# Stepwise changes to a minibinder for the DNA polymerase III chi subunit

The target is the chi subunit of bacterial DNA polymerase III.

Target sequence: MYRDTCKSIHSFFRVKAGKQQITLYPHCLMNIYFAETTVAEQRGLLCRWTERFYMEKKRVQIFVDSMAAAQLIDQVLWTYSQSSFIPHVIFSAGTGGKPPGEPVLITPGEFKLAGFETVICDSPADLLFMSKFETAVHFILRDDTERMQQSRVMWQRARDSGFNPVHVQYEKN

Starting binder, a 64-residue minibinder: GLREEAEEAEGRWKQAVADPQQQRREQGKLSPEELERFKQAITQKHRDYIRKEDAYEEALARAQ

The two are predicted to dock like this:
């Protein structure tokens, strides 16, 4: 009955395509939010998602694809809100040592830290990386044609792979 | 003890957050210099709190 459209292979309904069986059930329980925004508004919306998760007592990784993006987001998180001063810091995998205790870490590169089950992606991240978290946020840039197409492809792959993509419509501020 | 130290550190962190909130309500915005001072204080006090909380939790675990 629950042949859900997530394309996951339930433990009872494994894919048999003449190859080894693939079990995807862990991914059916995680959500990937596809949040519509614009190039100009994306980082403000990222901060609002970060605040929401922080208020829910979640520890958050913010994935970035460069140190320049990390530094910008670090600054924007201090200034986006008149009352929000969420503790955060940049953490790079190559530094060694124990990760900082801050509840929000800006992390260059696709790696998951123990104890962090939420990731917000400032730039498109690999779907398998995002799937390691209980919750991921991906931004659809409605004013960038190439990024829109990349998001459509990622959406279809998420559905086909048994993830739960959730569309969040554009909210104009 | 360690519990009280963690609670006191938490209070100092929350005050460090409240200070810029109050100043922005009174003046409308923060100068870049003020913001930098508040960022540094918040970061320092939060790290102090995490250190004290970790010490307390470690002591609790050892007593098990």
């Amino acid at each position: 009955m629950y042949r859900d459209t997530c394309k996951s292979i339930h433990s009872f309904f494994r894919v048999k395509a003449g190859k080894q069986q693939i079990t995807l059930y862990p991914h059916c329980l995680m959500n990937i939010y596809f949040a519509e925004t614009t190039v100009a508004e994306q980082r403000g919306l990222l901060c609002r998602w970060t605040e929401r998760f922080y208020m829910e007592k979640k520890r958050v990784q913010i994935f970035v694809d460069s140190m320049a993006a990390a530094q910008l987001i670090d600054q924007v998180l201090w200034t986006y809100s008149q009352s929000s001063f969420i503790p955060h810091v940049i953490f790079s995998a190559g530094t060694g040592g124990k990760p900082p205790g801050e509840p929000v870490l800006i992390t260059p590169g696709e790696f998951k830290l123990a104890g962090f089950e939420t990731v917000i992606c400032d730039s498109p991240a690999d779907l398998l990386f995002m799937s390691k978290f209980e919750t991921a946020v991906h931004f659809i840039l409605r004013d960038d044609t190439e990024r829109m197409q990349q998001s459509r492809v990622m959406w279809q792959r998420a559905r086909d792979s048994g993830f739960n993509p959730v569309h969040v419509q554009y909210e104009k501020n | 003890g360690l519990r009280e130290e963690a609670e006191e550190a938490e209070g100092r962190w929350k005050q460090a957050v409240a200070d810029p909130q109050q100043q922005r309500r009174e003046q409308g915005k923060l100068s870049p210099e003020e913001l930098e001072r508040f960022k540094q204080a918040i970061t320092q006090k939060h790290r102090d709190y995490i250190r004290k909380e970790d010490a307390y939790e470690e002591a609790l675990a050892r007593a098990q």

All structures and changes in binding described here are computational predictions, not experimental observations.

## Step 1: W13→F/T43→H

With W13→F/T43→H included, the binder is predicted to outbind the starting design. In the binder's second helix, T43 only grazes target W78 and E102. H43 rests against both, reaches target H88, and hydrogen-bonds to the H88 backbone and to E102. In the first helix, F13 lies against target P87, as W13 did. Binder R24 and L30 also gain contact with target F85, and binder I42 with P87.

The histidine ring, which can both stack and hydrogen-bond, is the likelier source of the gain, although neither change is tested alone. Both are carried forward.

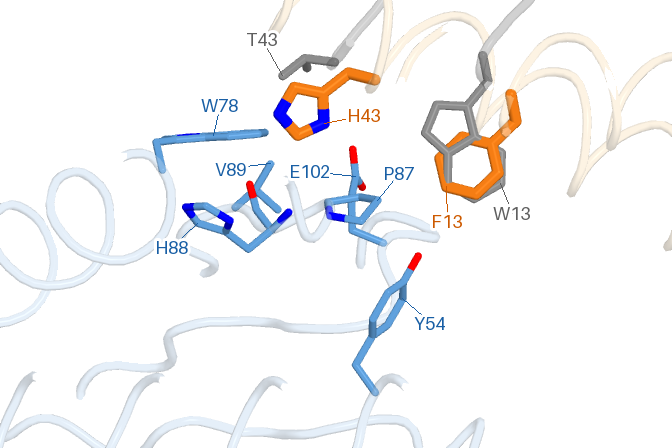
W13→F/T43→H near target W78, P87, H88 and E102, with old side chains in gray, new ones in orange and target residues in blue. Only one of the repeated predictions is pictured each time, with dashes for its possible hydrogen bonds; the text counts only contacts that most of the models share.

## Step 2: R24→Q

The interaction made by the R24→Q variant is predicted to lose strength against the best design so far. R24, in the binder's first helix, hydrogen-bonds to the backbone of target S81 and lies along Q82 and F85. Glutamine retains only the Q82 contact, probably because it is too short to span this target loop. R24 stays.

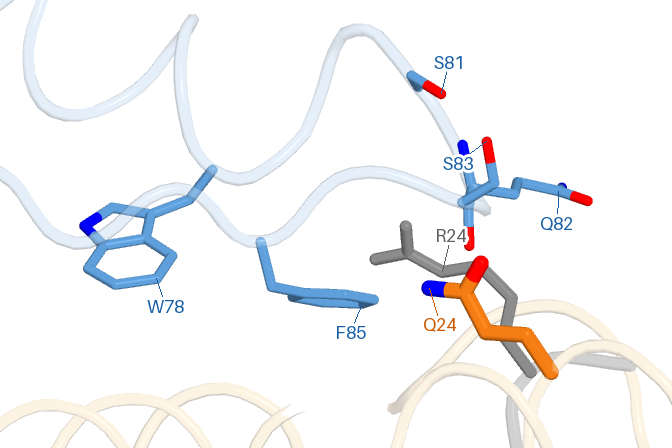
R24→Q beside target S81, Q82 and F85.

## Step 3: Q21→M

For Q21→M, predicted binding drops sharply below that of the best design so far. Both side chains extend from the binder's first helix to touch target S83 and F85, but only glutamine hydrogen-bonds to the S83 backbone. Methionine has a similar size and no amide, which suggests that filling the space cannot replace the polar bond. Q21 is retained.

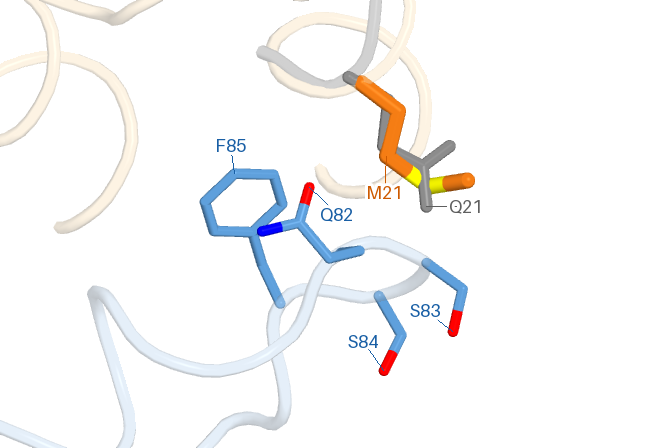
Q21→M beside target S83 and F85.

## Step 4: H43→Y/R47→D

The computed result for H43→Y/R47→D is much weaker binding than with the best design so far. In the binder's second helix, H43 hydrogen-bonds to target E102 and R47 forms a salt bridge with it. The variant cannot be placed reliably, so its contacts are unknown. Aspartate could repel E102, but its effect cannot be separated here from that of the tyrosine. Neither change is kept.

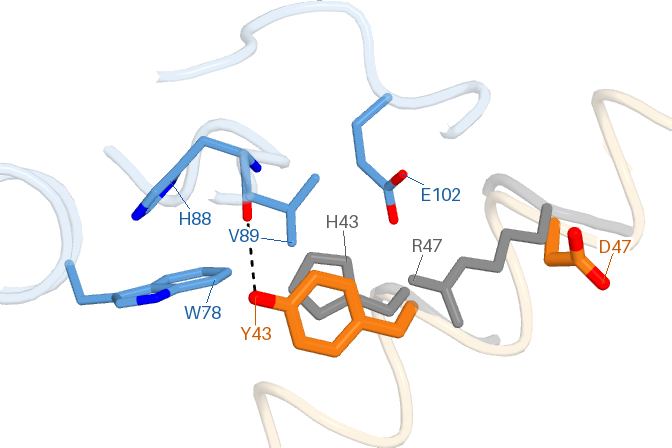
H43→Y/R47→D near target W78, H88 and E102.

## Step 5: H43→Y

After H43→Y alone, the binder is expected to hold the target far more loosely than the best design so far does. Tyrosine still meets target W78 and hydrogen-bonds to the H88 backbone, but loses its packing with H88 and all contact with E102. The salt bridge from binder R47 to E102 disappears too.

The longer ring apparently cannot serve H88 and E102 together as histidine does. This change could therefore account for a large loss in step 4 even without the aspartate. H43 stays.

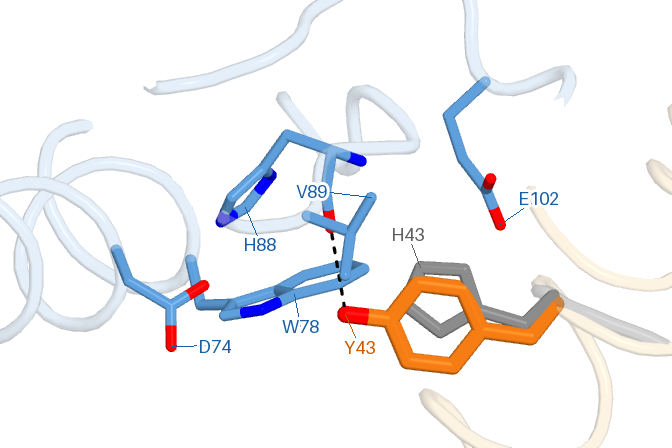
H43→Y among target W78, H88 and E102.

## Step 6: R24→N/I42→L

Relative to the best design so far, R24→N/I42→L makes the predicted interaction much weaker. Binder R24 reaches target S81, Q82 and F85, while I42, in the second helix, sits against target W78, F85 and P87. No dependable binding arrangement emerges for the variant. Asparagine is shorter even than the glutamine of step 2, and leucine branches differently from isoleucine, so either could spoil the fit. Both are discarded.

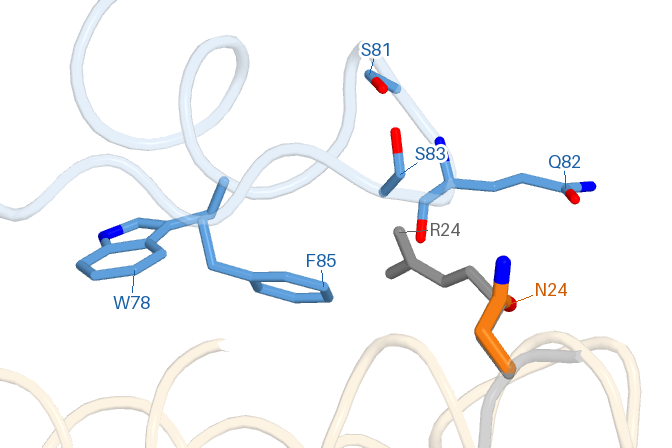
R24→N near target S81, Q82 and F85, with the variant laid onto the earlier design's pose.

## Step 7: L35→K/I50→L

As long as it carries L35→K/I50→L, the binder is predicted to fall far short of the best design so far. Both positions are in its second helix, where L35 brushes target W78, T79 and F85, and I50 brushes target G101. The variant's position on the target is uncertain. Lysine may suit the aromatic surroundings poorly, but such faint contacts do not explain so large a loss. The pair is dropped.

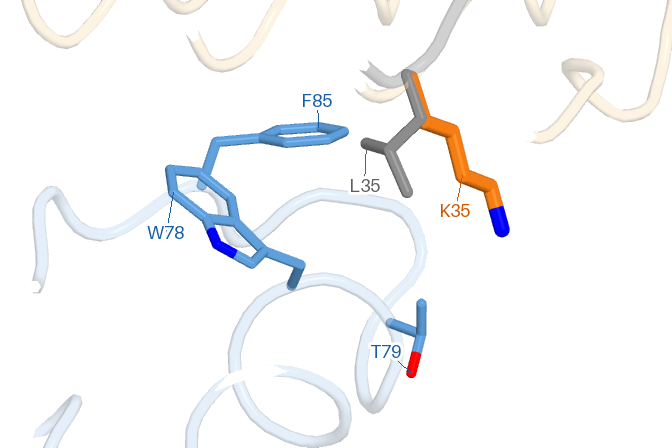
L35→K near target W78, T79 and F85, with the variant laid onto the earlier design's pose.

## Step 8: L35→E/H46→N

The modelled interaction of the L35→E/H46→N variant loses a great deal of strength against the best design so far. Glutamate replaces the binder leucine near target W78 and F85 with a charge. Asparagine removes the second-helix ring that rests on target P87 and E102. Either could reduce packing, but with no trustworthy model of the complex, the cause remains open. L35 and H46 stay.

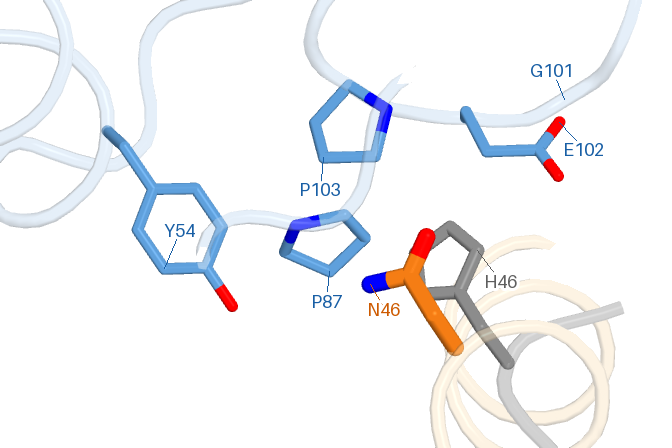
H46→N near target P87, E102 and P103.

## Step 9: F13→I/R47→L

For F13→I/R47→L, predicted binding goes down steeply from the best design so far. Binder F13 offers a flat aromatic face to target P87, a common favorable pairing that isoleucine cannot reproduce. Leucine at binder position 47 cannot form the salt bridge with target E102. The variant has no well-defined placement, and either loss may contribute. Neither change is adopted.

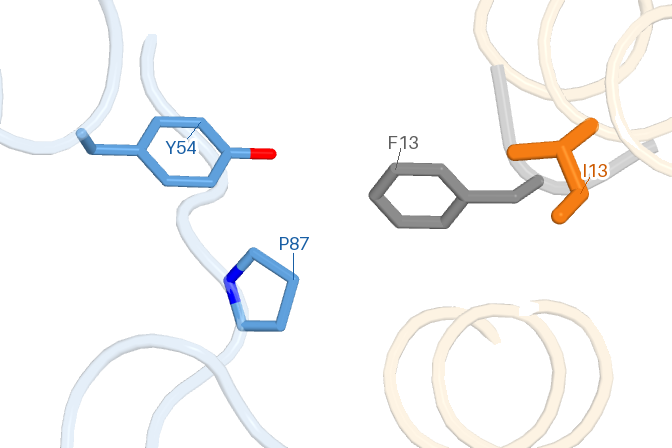
F13→I near target Y54 and P87, with the variant laid onto the earlier design's pose.

## Step 10: F13→V/L35→N

Binding computed for F13→V/L35→N is far weaker than for the best design so far. Valine offers target P87 much less surface than phenylalanine, and asparagine puts a polar group near target W78 and F85. The resulting contacts cannot be determined. Every polar replacement of binder L35 has accompanied a large predicted loss, though always alongside another change. This pair is also set aside.

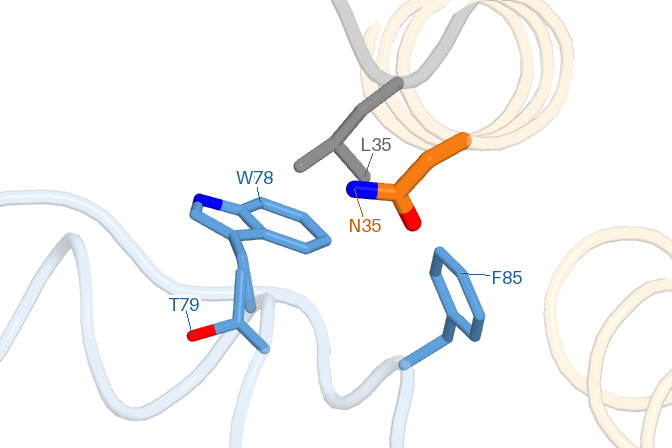
L35→N near target W78, T79 and F85.

## Step 11: F13→L/R47→F

After F13→L/R47→F, the binder is predicted to grip the target much more loosely than the best design so far does. As in step 9, it gives up both the ring facing target P87 and the positive charge paired with target E102, and no convincing complex is obtained. Larger nonpolar replacements thus bring no evident rescue, although the two positions remain confounded. F13 and R47 stay.

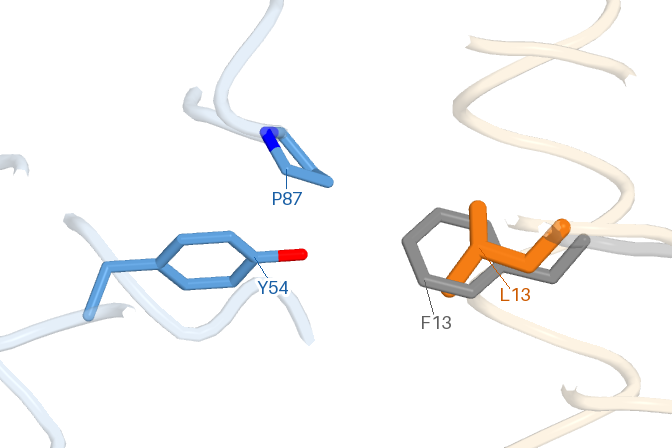
F13→L near target Y54 and P87.

## Step 12: Y49→W/I50→A

Relative to the best design so far, Y49→W/I50→A makes the predicted interaction stronger. In the binder's second helix, Y49 has no lasting target contact and I50 only skims target G101. W49 and A50 both meet M1, the target's N-terminal residue. Binder H46 also gains contact with M1 and a hydrogen bond to target Y2.

Alanine may make room for the target's N-terminus while tryptophan gives the methionine a broad nonpolar surface, but their contributions are not separated. Both are carried forward.

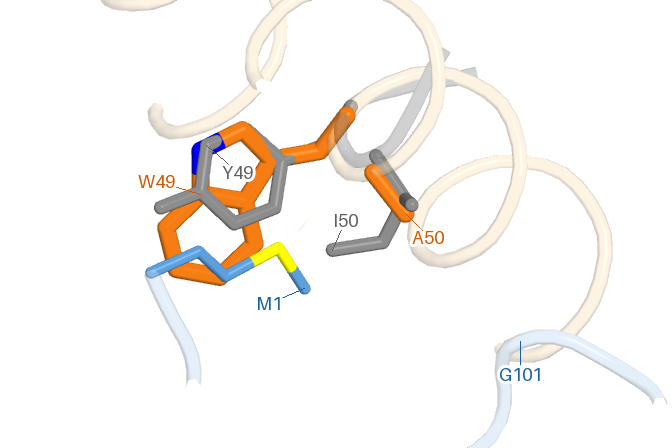
Y49→W/I50→A beside target M1 and G101.

## Step 13: H43→S

With H43→S included, the binder is expected to underperform the best design so far by a wide margin. Binder H43 touches target W78 and hydrogen-bonds to E102 and the H88 backbone, whereas the serine variant yields no credible placement. Serine can hydrogen-bond but is probably too short to link these partners. Together with the threonine and tyrosine results, this suggests that the site needs histidine's particular size and geometry. H43 is retained.

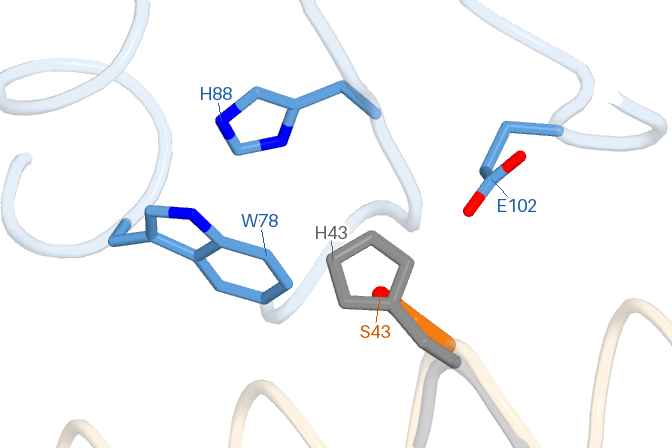
H43→S near target W78, H88 and E102.

## Step 14: V17→L

The interaction made by the V17→L variant is predicted to lose much of its strength against the best design so far. V17, in the binder's first helix, only lightly touches target F85. Leucine makes fuller contact, and binder E57 gains a hydrogen bond to the backbone of target M1. These additions do not explain the loss, and they show that more contact need not improve predicted binding. V17 stays.

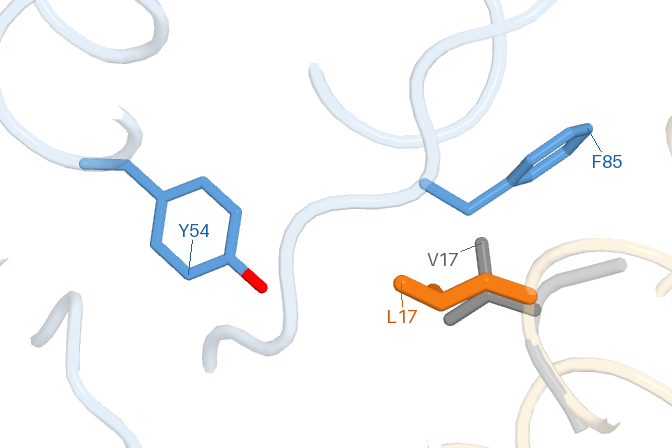
V17→L near target Y54 and F85.

## Step 15: R24→Q

For R24→Q, now made in the design carrying W49 and A50, predicted binding goes down from the best design so far. Here arginine and glutamine each simply lie against target Q82, so the contacts do not account for the difference. The result nevertheless agrees with step 2, and R24 is kept.

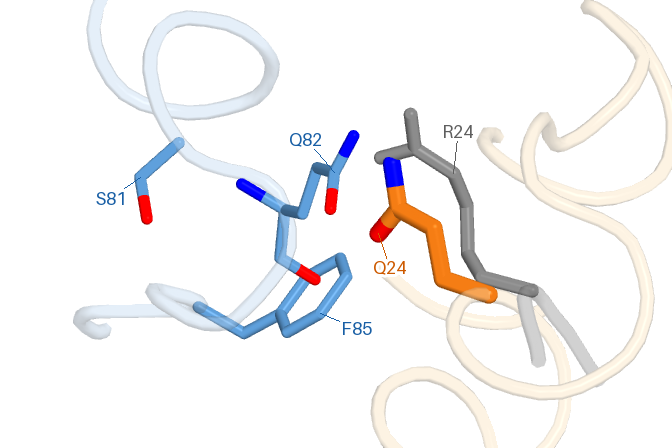
R24→Q beside target S81, Q82 and F85.

## Step 16: I42→P

Binding computed for I42→P is much weaker than for the best design so far. Binder I42 nestles against the nonpolar rings of target W78, F85 and P87, while the proline variant cannot be positioned with confidence. Proline probably sacrifices this packing and, lacking a backbone NH, may distort the helix that also carries binder H43, H46 and R47. I42 stays.

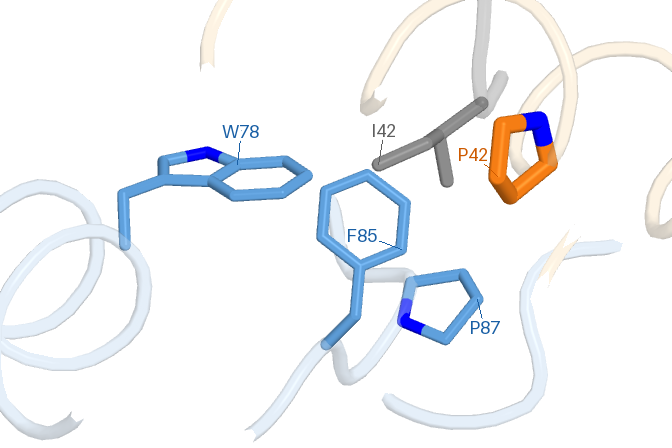
I42→P near target W78, F85 and P87.

## Step 17: P20→A

After P20→A, the binder is predicted to hold the target more tightly than the best design so far does. Alanine preserves proline's contact with target F85, and binder R24 gains a hydrogen bond to the backbone of target S84. Replacing proline with a helix-favoring residue may let the first helix settle and present R24 better. The change is kept.

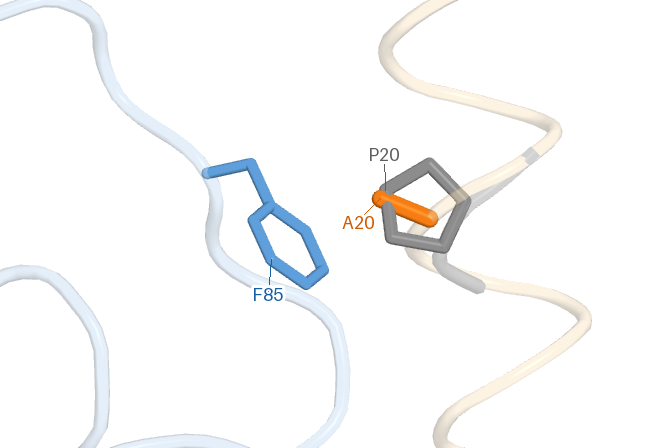
P20→A beside target F85.

## The resulting design and what the target favors

The best design overall combines W13→F/P20→A/T43→H/Y49→W/I50→A. It has a confidently modelled interface and is predicted to bind far better than the starting design.

Final sequence: GLREEAEEAEGRFKQAVADAQQQRREQGKLSPEELERFKQAIHQKHRDWARKEDAYEEALARAQ

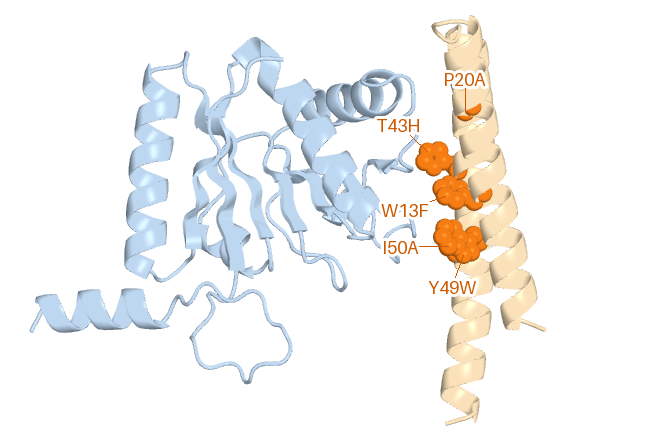
The final complex, with the target in pale blue, the binder in pale orange and side chains that differ from the start as orange spheres.

The predictions favor nonpolar cover for target W78, F85 and P87. Binder I42 meets W78 and F85, supported by L35 and K39 at W78 and by A20 and L30 at F85, while the rings of F13 and H46 face P87. The evidence for keeping an aromatic residue at 13, leucine at 35 and histidine at 46 comes only from paired changes. W49 and A50 are favored together, but their contacts with target M1 do not persist in the final model.

The predictions also favor well-placed polar side chains. The target loop from S81 to S84 offers backbone hydrogen bonds to binder Q21 and the long R24. Histidine at binder position 43 links target W78, H88 and E102, and R47 supplies a positive partner for E102.

They argue against methionine at binder position 21, shorter side chains at 24, tyrosine or serine at 43, leucine at 17, and proline at 20 or 42. Removing the charge at 47 also appears unfavorable, although it is never tested alone.